The target is a DUF4160 domain-containing protein from Longimicrobium sp.

Target sequence: MPVVLRMDGFVFRVNTHDHPPPHVHVRVAGTWARIAVGPLRAEPYVMPGCTMRDKDVAGALEIARTCQAHLLSEWRNYHGGDH

Starting antibody Fv, numbered sequentially along each chain: VH: QVQLQESGPGLVKPSETLSLTCTVSGGSISSSDYYWTWIRQSPGKGLEWIGHIDYSGSAYYNPSLKSRLTISIDTSKTQFSLKLSSVTAADTAIYYCVRSDSYGTFEIWGQGTMVTVSS VL: DIQMTQSPSSLSASVGDRVTITCQASQDIYKGLNWYQQKPGKAPKLLIYDASKLQTGVPSRFSGSGSGTDFTFTISSLQPEDIATYFCQHLPVNGDAFGGGTKVEIK

Predicted starting complex, target first:
């Protein structure tokens, strides 16, 4: 899974073979979450199966909100576009 | 070729409602791939994203305008619209309708329509 | 909310000159920045997206670079048809994040 963003100790990756909705795999301090990042202007949200503490979830979501356009562009790069 | 054209009154009195329609031709407005977007431009503030709506009617608004703003879509007429209530001189601008993709690219722009808020 | 600071506000250059415009974000937006060209009396046109990716049909003399908070737009060799206002744009989940624009003129 290529890294598409590193920020504040968080590592965001896009799986090259994955299913909609557009989402990223996020890791911090040995914990992980999947965050749905689209559509544009929609609030990102944590998908089921998160192992992060609530504080780290809030941090990851704030980064996803700020960098939403970039994360969606990287999803598009690996999944061919509009979904 | 998809084309967008704004229409509506060019002059609006203060405190009244600005109402614009964008007519989409040469393509469908029913695709889930696009956001139907309003952007305005004024000499003092430059370009400003107003909001957008998708084919299903889900709308997203600039927080600074949200309390006065409604964006609507009519897929049967291939149109989407803007209503901005309680206008002031600060709302004087060129208003563009724009097709944006789901990645935030503003791909296709209308010609723009000048709206002046004046007594 | 994110503010975009663009500089210079205007510039004059000769045909063939290298033109550089900068845009600074108030917080780290990584590569989530676009560049547009607006010719007088016309609607804006997308040139560059995701900081450095050239939109289809855009001449290769246009380029973008940067990440984080500091971004640069370059015209490698200014042409007469490049007289326009150029602006950067970041699209946050909410708010408005266009740069103030740079008017480019020919000497």

All structures and binding effects described here come from a prediction model, not from experiments.

## Step 1: Light D28V/I29Q

In CDR-L1, light D28 rests against target M7, while light I29 grazes target T66 and C67. What happens when they become valine and glutamine?

Predicted binding is much weaker, with no reliable pose, so the starting design remains the parent sequence. Losing a surface charge or putting a polar group in a hydrophobic spot could each be responsible.

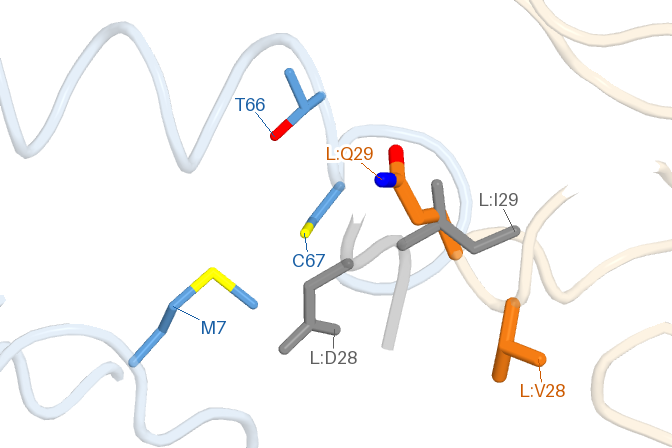
Light D28V/I29Q near target M7, T66 and C67, with old side chains gray, new ones orange and target residues blue. Each close-up shows one of several predicted models, with close polar atoms joined by dashes; the discussion ignores those that don't recur across predictions.

## Step 2: Heavy T105S

Heavy T105 in CDR-H3 only brushes target R76. Does trimming it to serine matter?

Predicted binding is about the same, and the change is not kept. Serine makes no lasting target contact, and nearby gains come with losses at target H70 and S73. The threonine's methyl group seems to contribute little here.

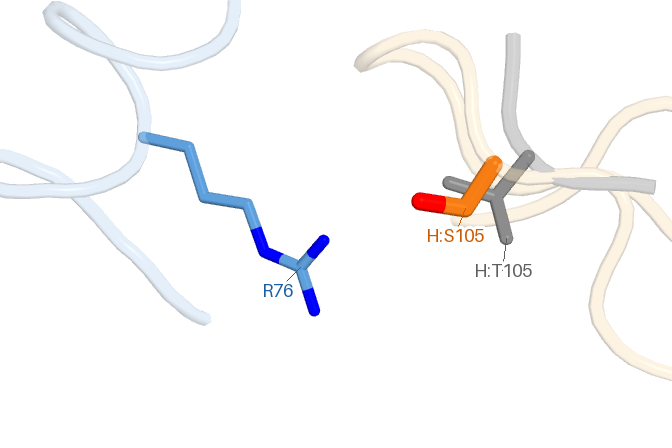
Heavy T105S beside target R76.

## Step 3: Heavy Y60T

Heavy Y60 in CDR-H2 lies against R41 and A42 in a target loop. How does the smaller threonine fare?

Predicted binding is stronger, and Y60T joins the parent sequence. Threonine has no persistent contact of its own, but heavy S102 now meets target P39. Removing the ring may let the target loop settle closer to CDR-H3.

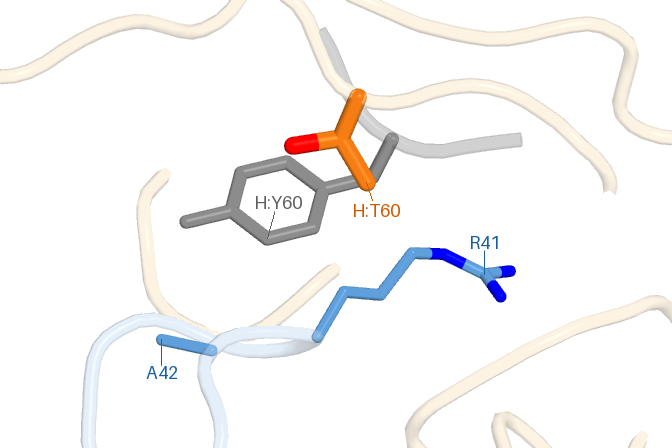
Heavy Y60T with target R41 and A42.

## Step 4: Heavy Y103I and light K53Y

Heavy Y103 in CDR-H3 presses on target L72, W75 and R76. Light K53 in CDR-L2 hydrogen-bonds to target S73 and forms a salt bridge with E74. What do isoleucine and tyrosine, respectively, do in their places?

The variant is far inferior by the score and has no dependable pose. It gives up both an aromatic contact and a charge pair along the same helix, and either loss could explain the drop.

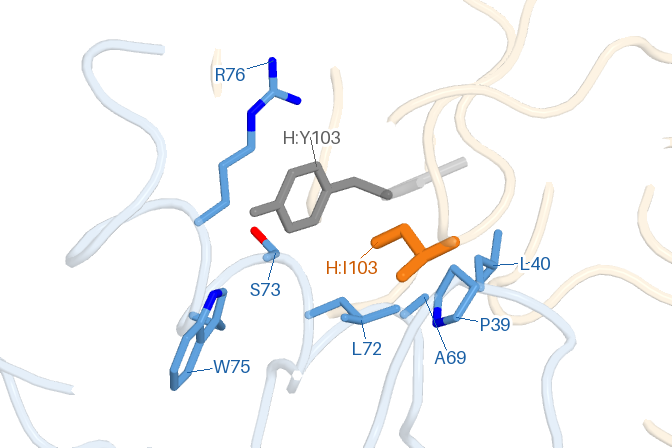
Heavy Y103I overlaid on the parent's pose, near target L72, S73, W75 and R76.

## Step 5: Light D96S

Light D96 in CDR-L3 makes only glancing contact with target R41. What is the effect of a neutral serine?

Predicted binding weakens, so aspartate stays. Serine holds no steady contact, and other contacts with target Q68, S73 and W75 disappear. A negative charge near the arginine probably helps even without close contact.

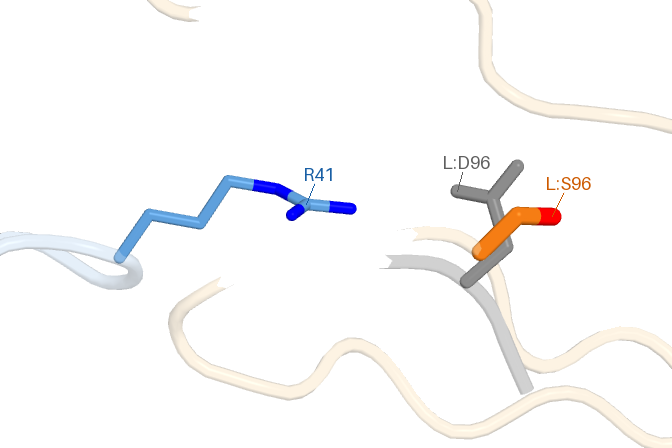
Light D96S beside target R41.

## Step 6: Heavy Y103D

Heavy Y103 covers target L72, W75 and R76. What if this position alone changes, to an aspartate that could pair with the arginine?

Predicted binding is far weaker, and the model cannot place the antibody with confidence. A short, charged side chain is likely a poor substitute for a broad ring against this largely nonpolar patch.

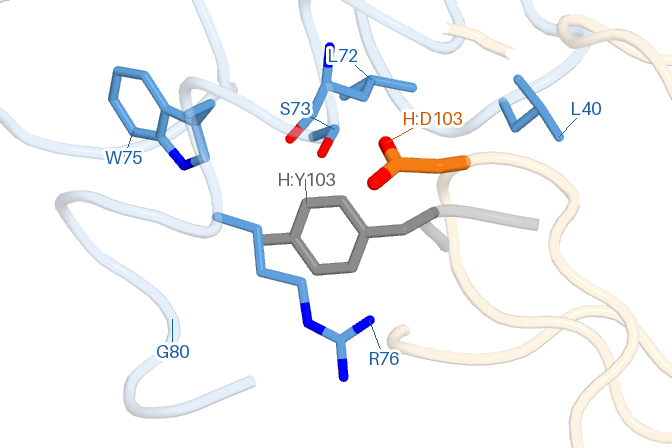
Heavy Y103D overlaid on the parent's pose, near target L72, W75 and R76.

## Step 7: Light D50L

Light D50 in CDR-L2 sits against target H70 and S73 and hydrogen-bonds to both, close to the like charge of target E74. How does uncharged leucine compare?

By the score it is far inferior, and no convincing pose emerges. Leucine removes the repulsion but cannot make side-chain hydrogen bonds, which appear to matter more on this polar stretch of helix.

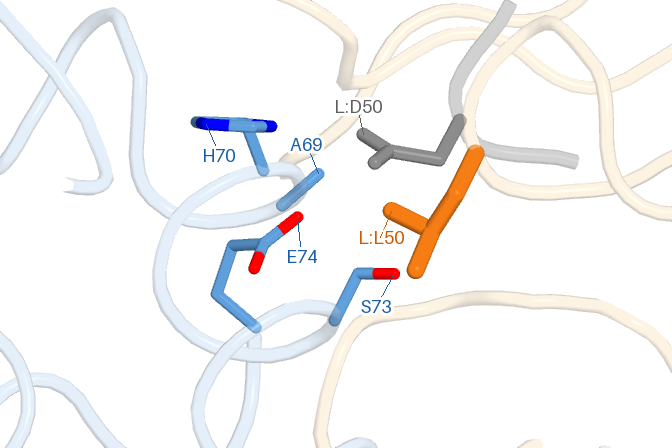
Light D50L overlaid on the parent's pose, near target A69, H70, S73 and E74.

## Step 8: Heavy Y103W and light D28N

Heavy Y103 lies on target L72, W75 and R76, and light D28 on target M7. What comes of a larger ring at the first and a neutral amide at the second?

Predicted binding is weaker, and the parent sequence stands. Asparagine still touches M7, while tryptophan keeps L72 and R76 but trades W75 for S73. Heavy S102 loses its contact with target P39 and its backbone hydrogen bond to L40. The bulkier ring may displace CDR-H3, though the two changes cannot be separated.

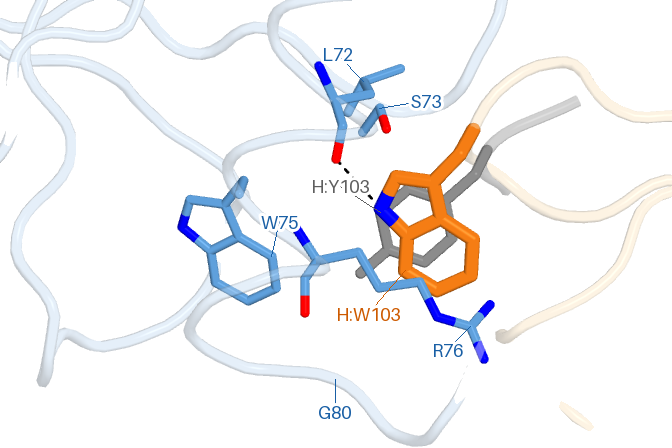
Heavy Y103W with target L72, S73, W75 and R76.

## Step 9: Light N94R

Light N94 in CDR-L3 skims target R41 and R65. What does a long, positive arginine do here?

The result is inferior by the score and is set aside. The arginine forms a salt bridge with target E43, but also lies against the like-charged R65. Heavy D101 loses its salt bridge to target R76, and heavy Y35 and S102 leave target P39. Repulsion and a shifted fit plausibly outweigh the new charge pair.

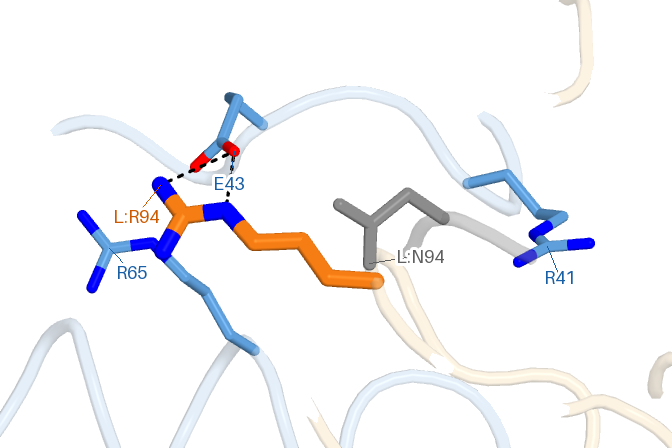
Light N94R among target R41, E43 and R65.

## Step 10: Light Y30R

Light Y30 in CDR-L1 rests on both L5 in a target strand and H70 in a target helix. Can arginine take over?

Predicted binding becomes much weaker, with no trustworthy pose. A flat ring probably suits the surface formed by leucine and histidine better than a flexible, charged chain does.

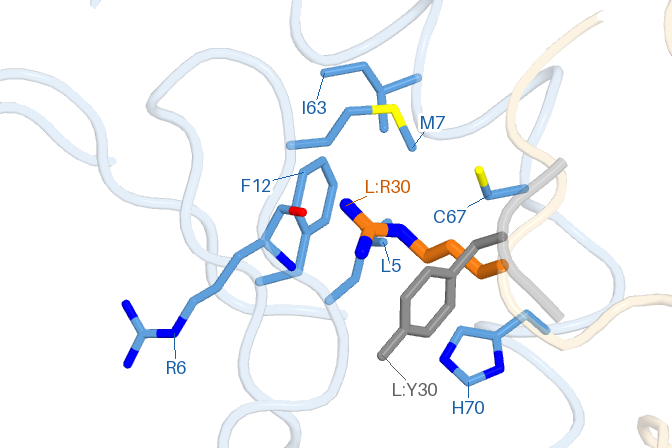
Light Y30R overlaid on the parent's pose, near target L5, M7, C67 and H70.

## Step 11: Heavy W36L

Heavy W36 in CDR-H1 has no regular contact with the target. Does leucine make a difference?

It makes predicted binding stronger, and W36L enters the parent sequence alongside Y60T. Leucine does not reach the target either, but neighboring heavy Y35 gains contacts with target L40 and R41. Heavy Y103 picks up target G81 and releases W75, while heavy W49 leaves R41. The effect looks indirect, perhaps a repositioning of CDR-H1.

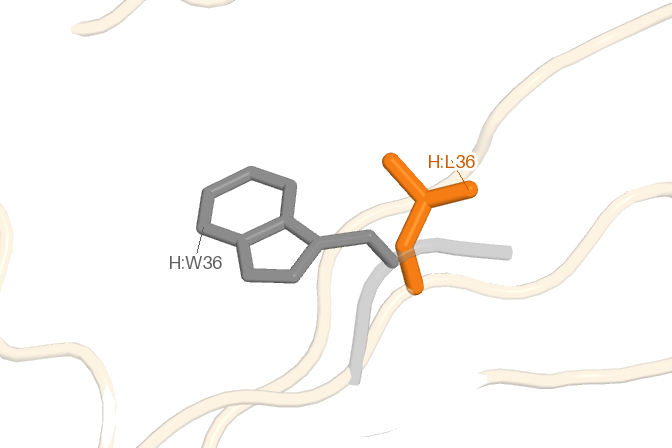
Heavy W36L, with the earlier binder overlaid on the variant's pose and no target residue close enough to draw.

## Step 12: Light D96G

In the current parent sequence, light D96 forms a salt bridge with target R41. What happens with glycine?

Predicted binding is much weaker, and the pose becomes uncertain. Like serine earlier, glycine removes the charge facing R41. It may also loosen CDR-L3, whose backbone hydrogen-bonds to that residue.

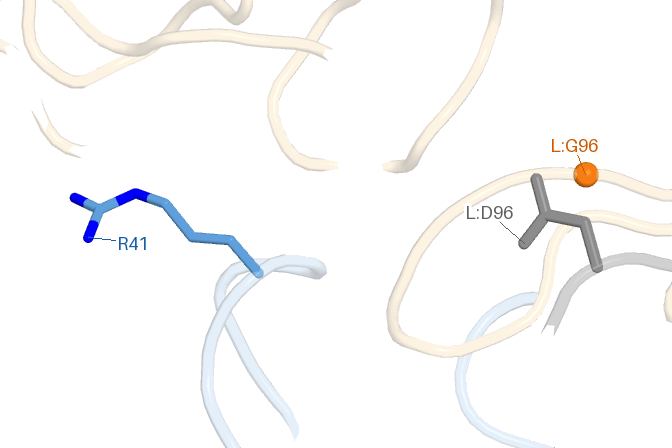
Light D96G beside target R41.

## Step 13: Heavy Y35D

Heavy Y35 in CDR-H1 leans on target L40 and R41. How does an aspartate fare next to this arginine?

It is inferior by the score, so tyrosine stays. Aspartate hardly reaches R41 and loses L40, and contacts gained elsewhere with target W75 and H83 do not compensate. This position seems to need reach and packing surface more than charge.

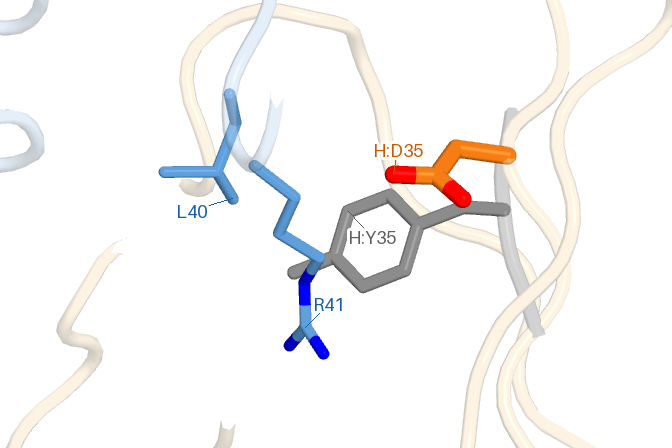
Heavy Y35D with target L40 and R41.

## Step 14: Light L91Q

Light L91 in CDR-L3 lightly touches target L40, R41, T66 and A69, between the loop and the helix. What does polar glutamine do there?

Predicted binding is far weaker, and no pose is well supported. Those light contacts do little to explain so large a drop, but burying an amide near L40 and A69 could be costly.

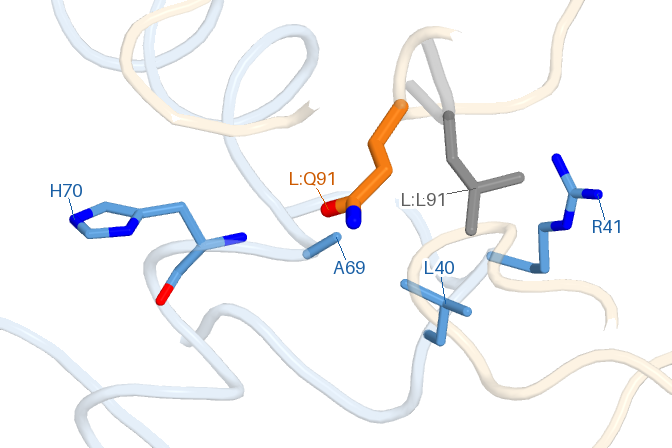
Light L91Q overlaid on the parent's pose, near target L40, R41, A69 and H70.

## Step 15: Heavy Y35F and light I29L

Heavy Y35 contacts target L40 and R41, while light I29 grazes target M7, T66 and C67. What follows from swapping each for a close relative?

Predicted binding is essentially unchanged, and neither change is carried forward. Phenylalanine keeps both contacts, and leucine just brushes C67. Together with Y35D, this suggests that the ring at heavy 35 matters more than its hydroxyl.

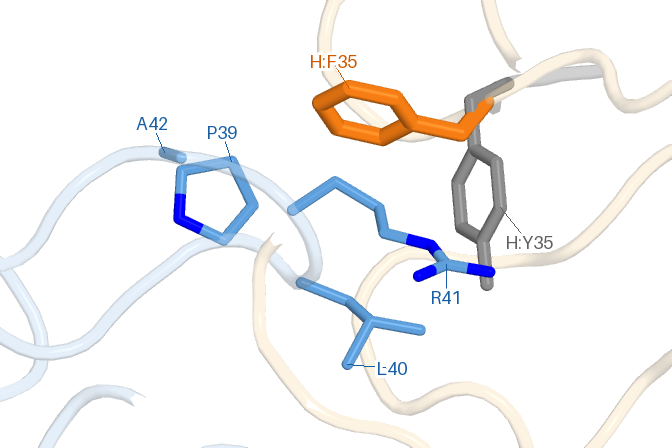
Heavy Y35F with target P39, L40, R41 and A42.

## Step 16: Heavy G104S/T105S

In CDR-H3, heavy G104 is in faint contact with target L40, and heavy T105 now hydrogen-bonds to target R76. What if both become serine?

The pair is superior by the score and is kept. Heavy S104 settles against R76, which heavy S105 only grazes. Heavy Y103 leaves target R76 and G81 and gains P22, while heavy D33 and Y35 gain hydrogen bonds to target H83 and R41, respectively. CDR-H3 appears to reseat itself. T105S alone made little difference earlier, but that was in another parent sequence, so the credit stays with the pair.

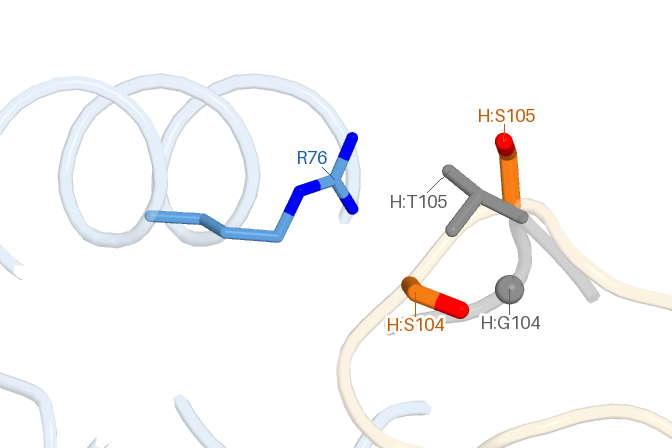
Heavy G104S/T105S beside target R76, with the earlier binder overlaid on the variant's pose.

## What this target wants

The best design carries heavy W36L/Y60T/G104S/T105S and the original light chain. Its predicted binding is much stronger than the starting design's, and its interface is modelled with confidence.

Final sequence: VH: QVQLQESGPGLVKPSETLSLTCTVSGGSISSSDYYLTWIRQSPGKGLEWIGHIDYSGSATYNPSLKSRLTISIDTSKTQFSLKLSSVTAADTAIYYCVRSDSYSSFEIWGQGTMVTVSS VL: DIQMTQSPSSLSASVGDRVTITCQASQDIYKGLNWYQQKPGKAPKLLIYDASKLQTGVPSRFSGSGSGTDFTFTISSLQPEDIATYFCQHLPVNGDAFGGGTKVEIK

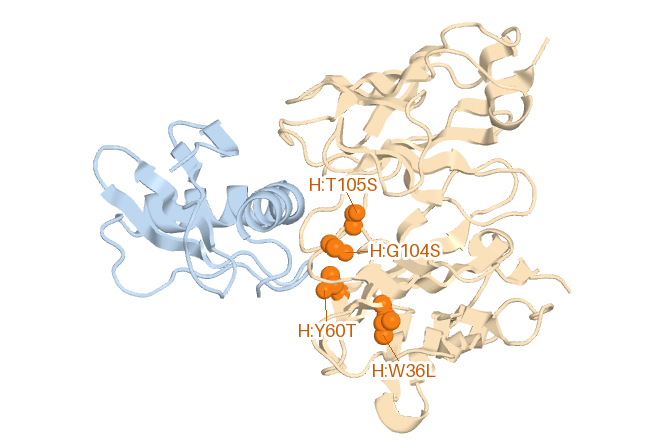
The final complex, with the target pale blue, the binder pale orange and changed side chains as orange spheres.

The predictions favor aromatic rings at three positions. Heavy 35 takes tyrosine, or apparently phenylalanine, against target L40 and R41. Heavy Y103 ends up against target P22, G38, P39, L72 and H83, and light Y30 spans target L5 and H70. Charged replacements weaken predicted binding at all three.

Around target R41, the model favors a negative charge at light 96, accompanied by backbone hydrogen bonds from light P92 and G95. Along the helix, it prefers aspartate to leucine at light 50, facing target H70, with light K53 pairing with S73 and E74. Between loop and helix, light 91 does best as the nonpolar leucine, while light V93 touches both. A positive charge at light 94, beside target R65, is best avoided.

The predicted gains come from the edges of this interface: smaller side chains at heavy 36 and 60, and a pair of serines near target R76, all with the main aromatic and charged anchors left in place.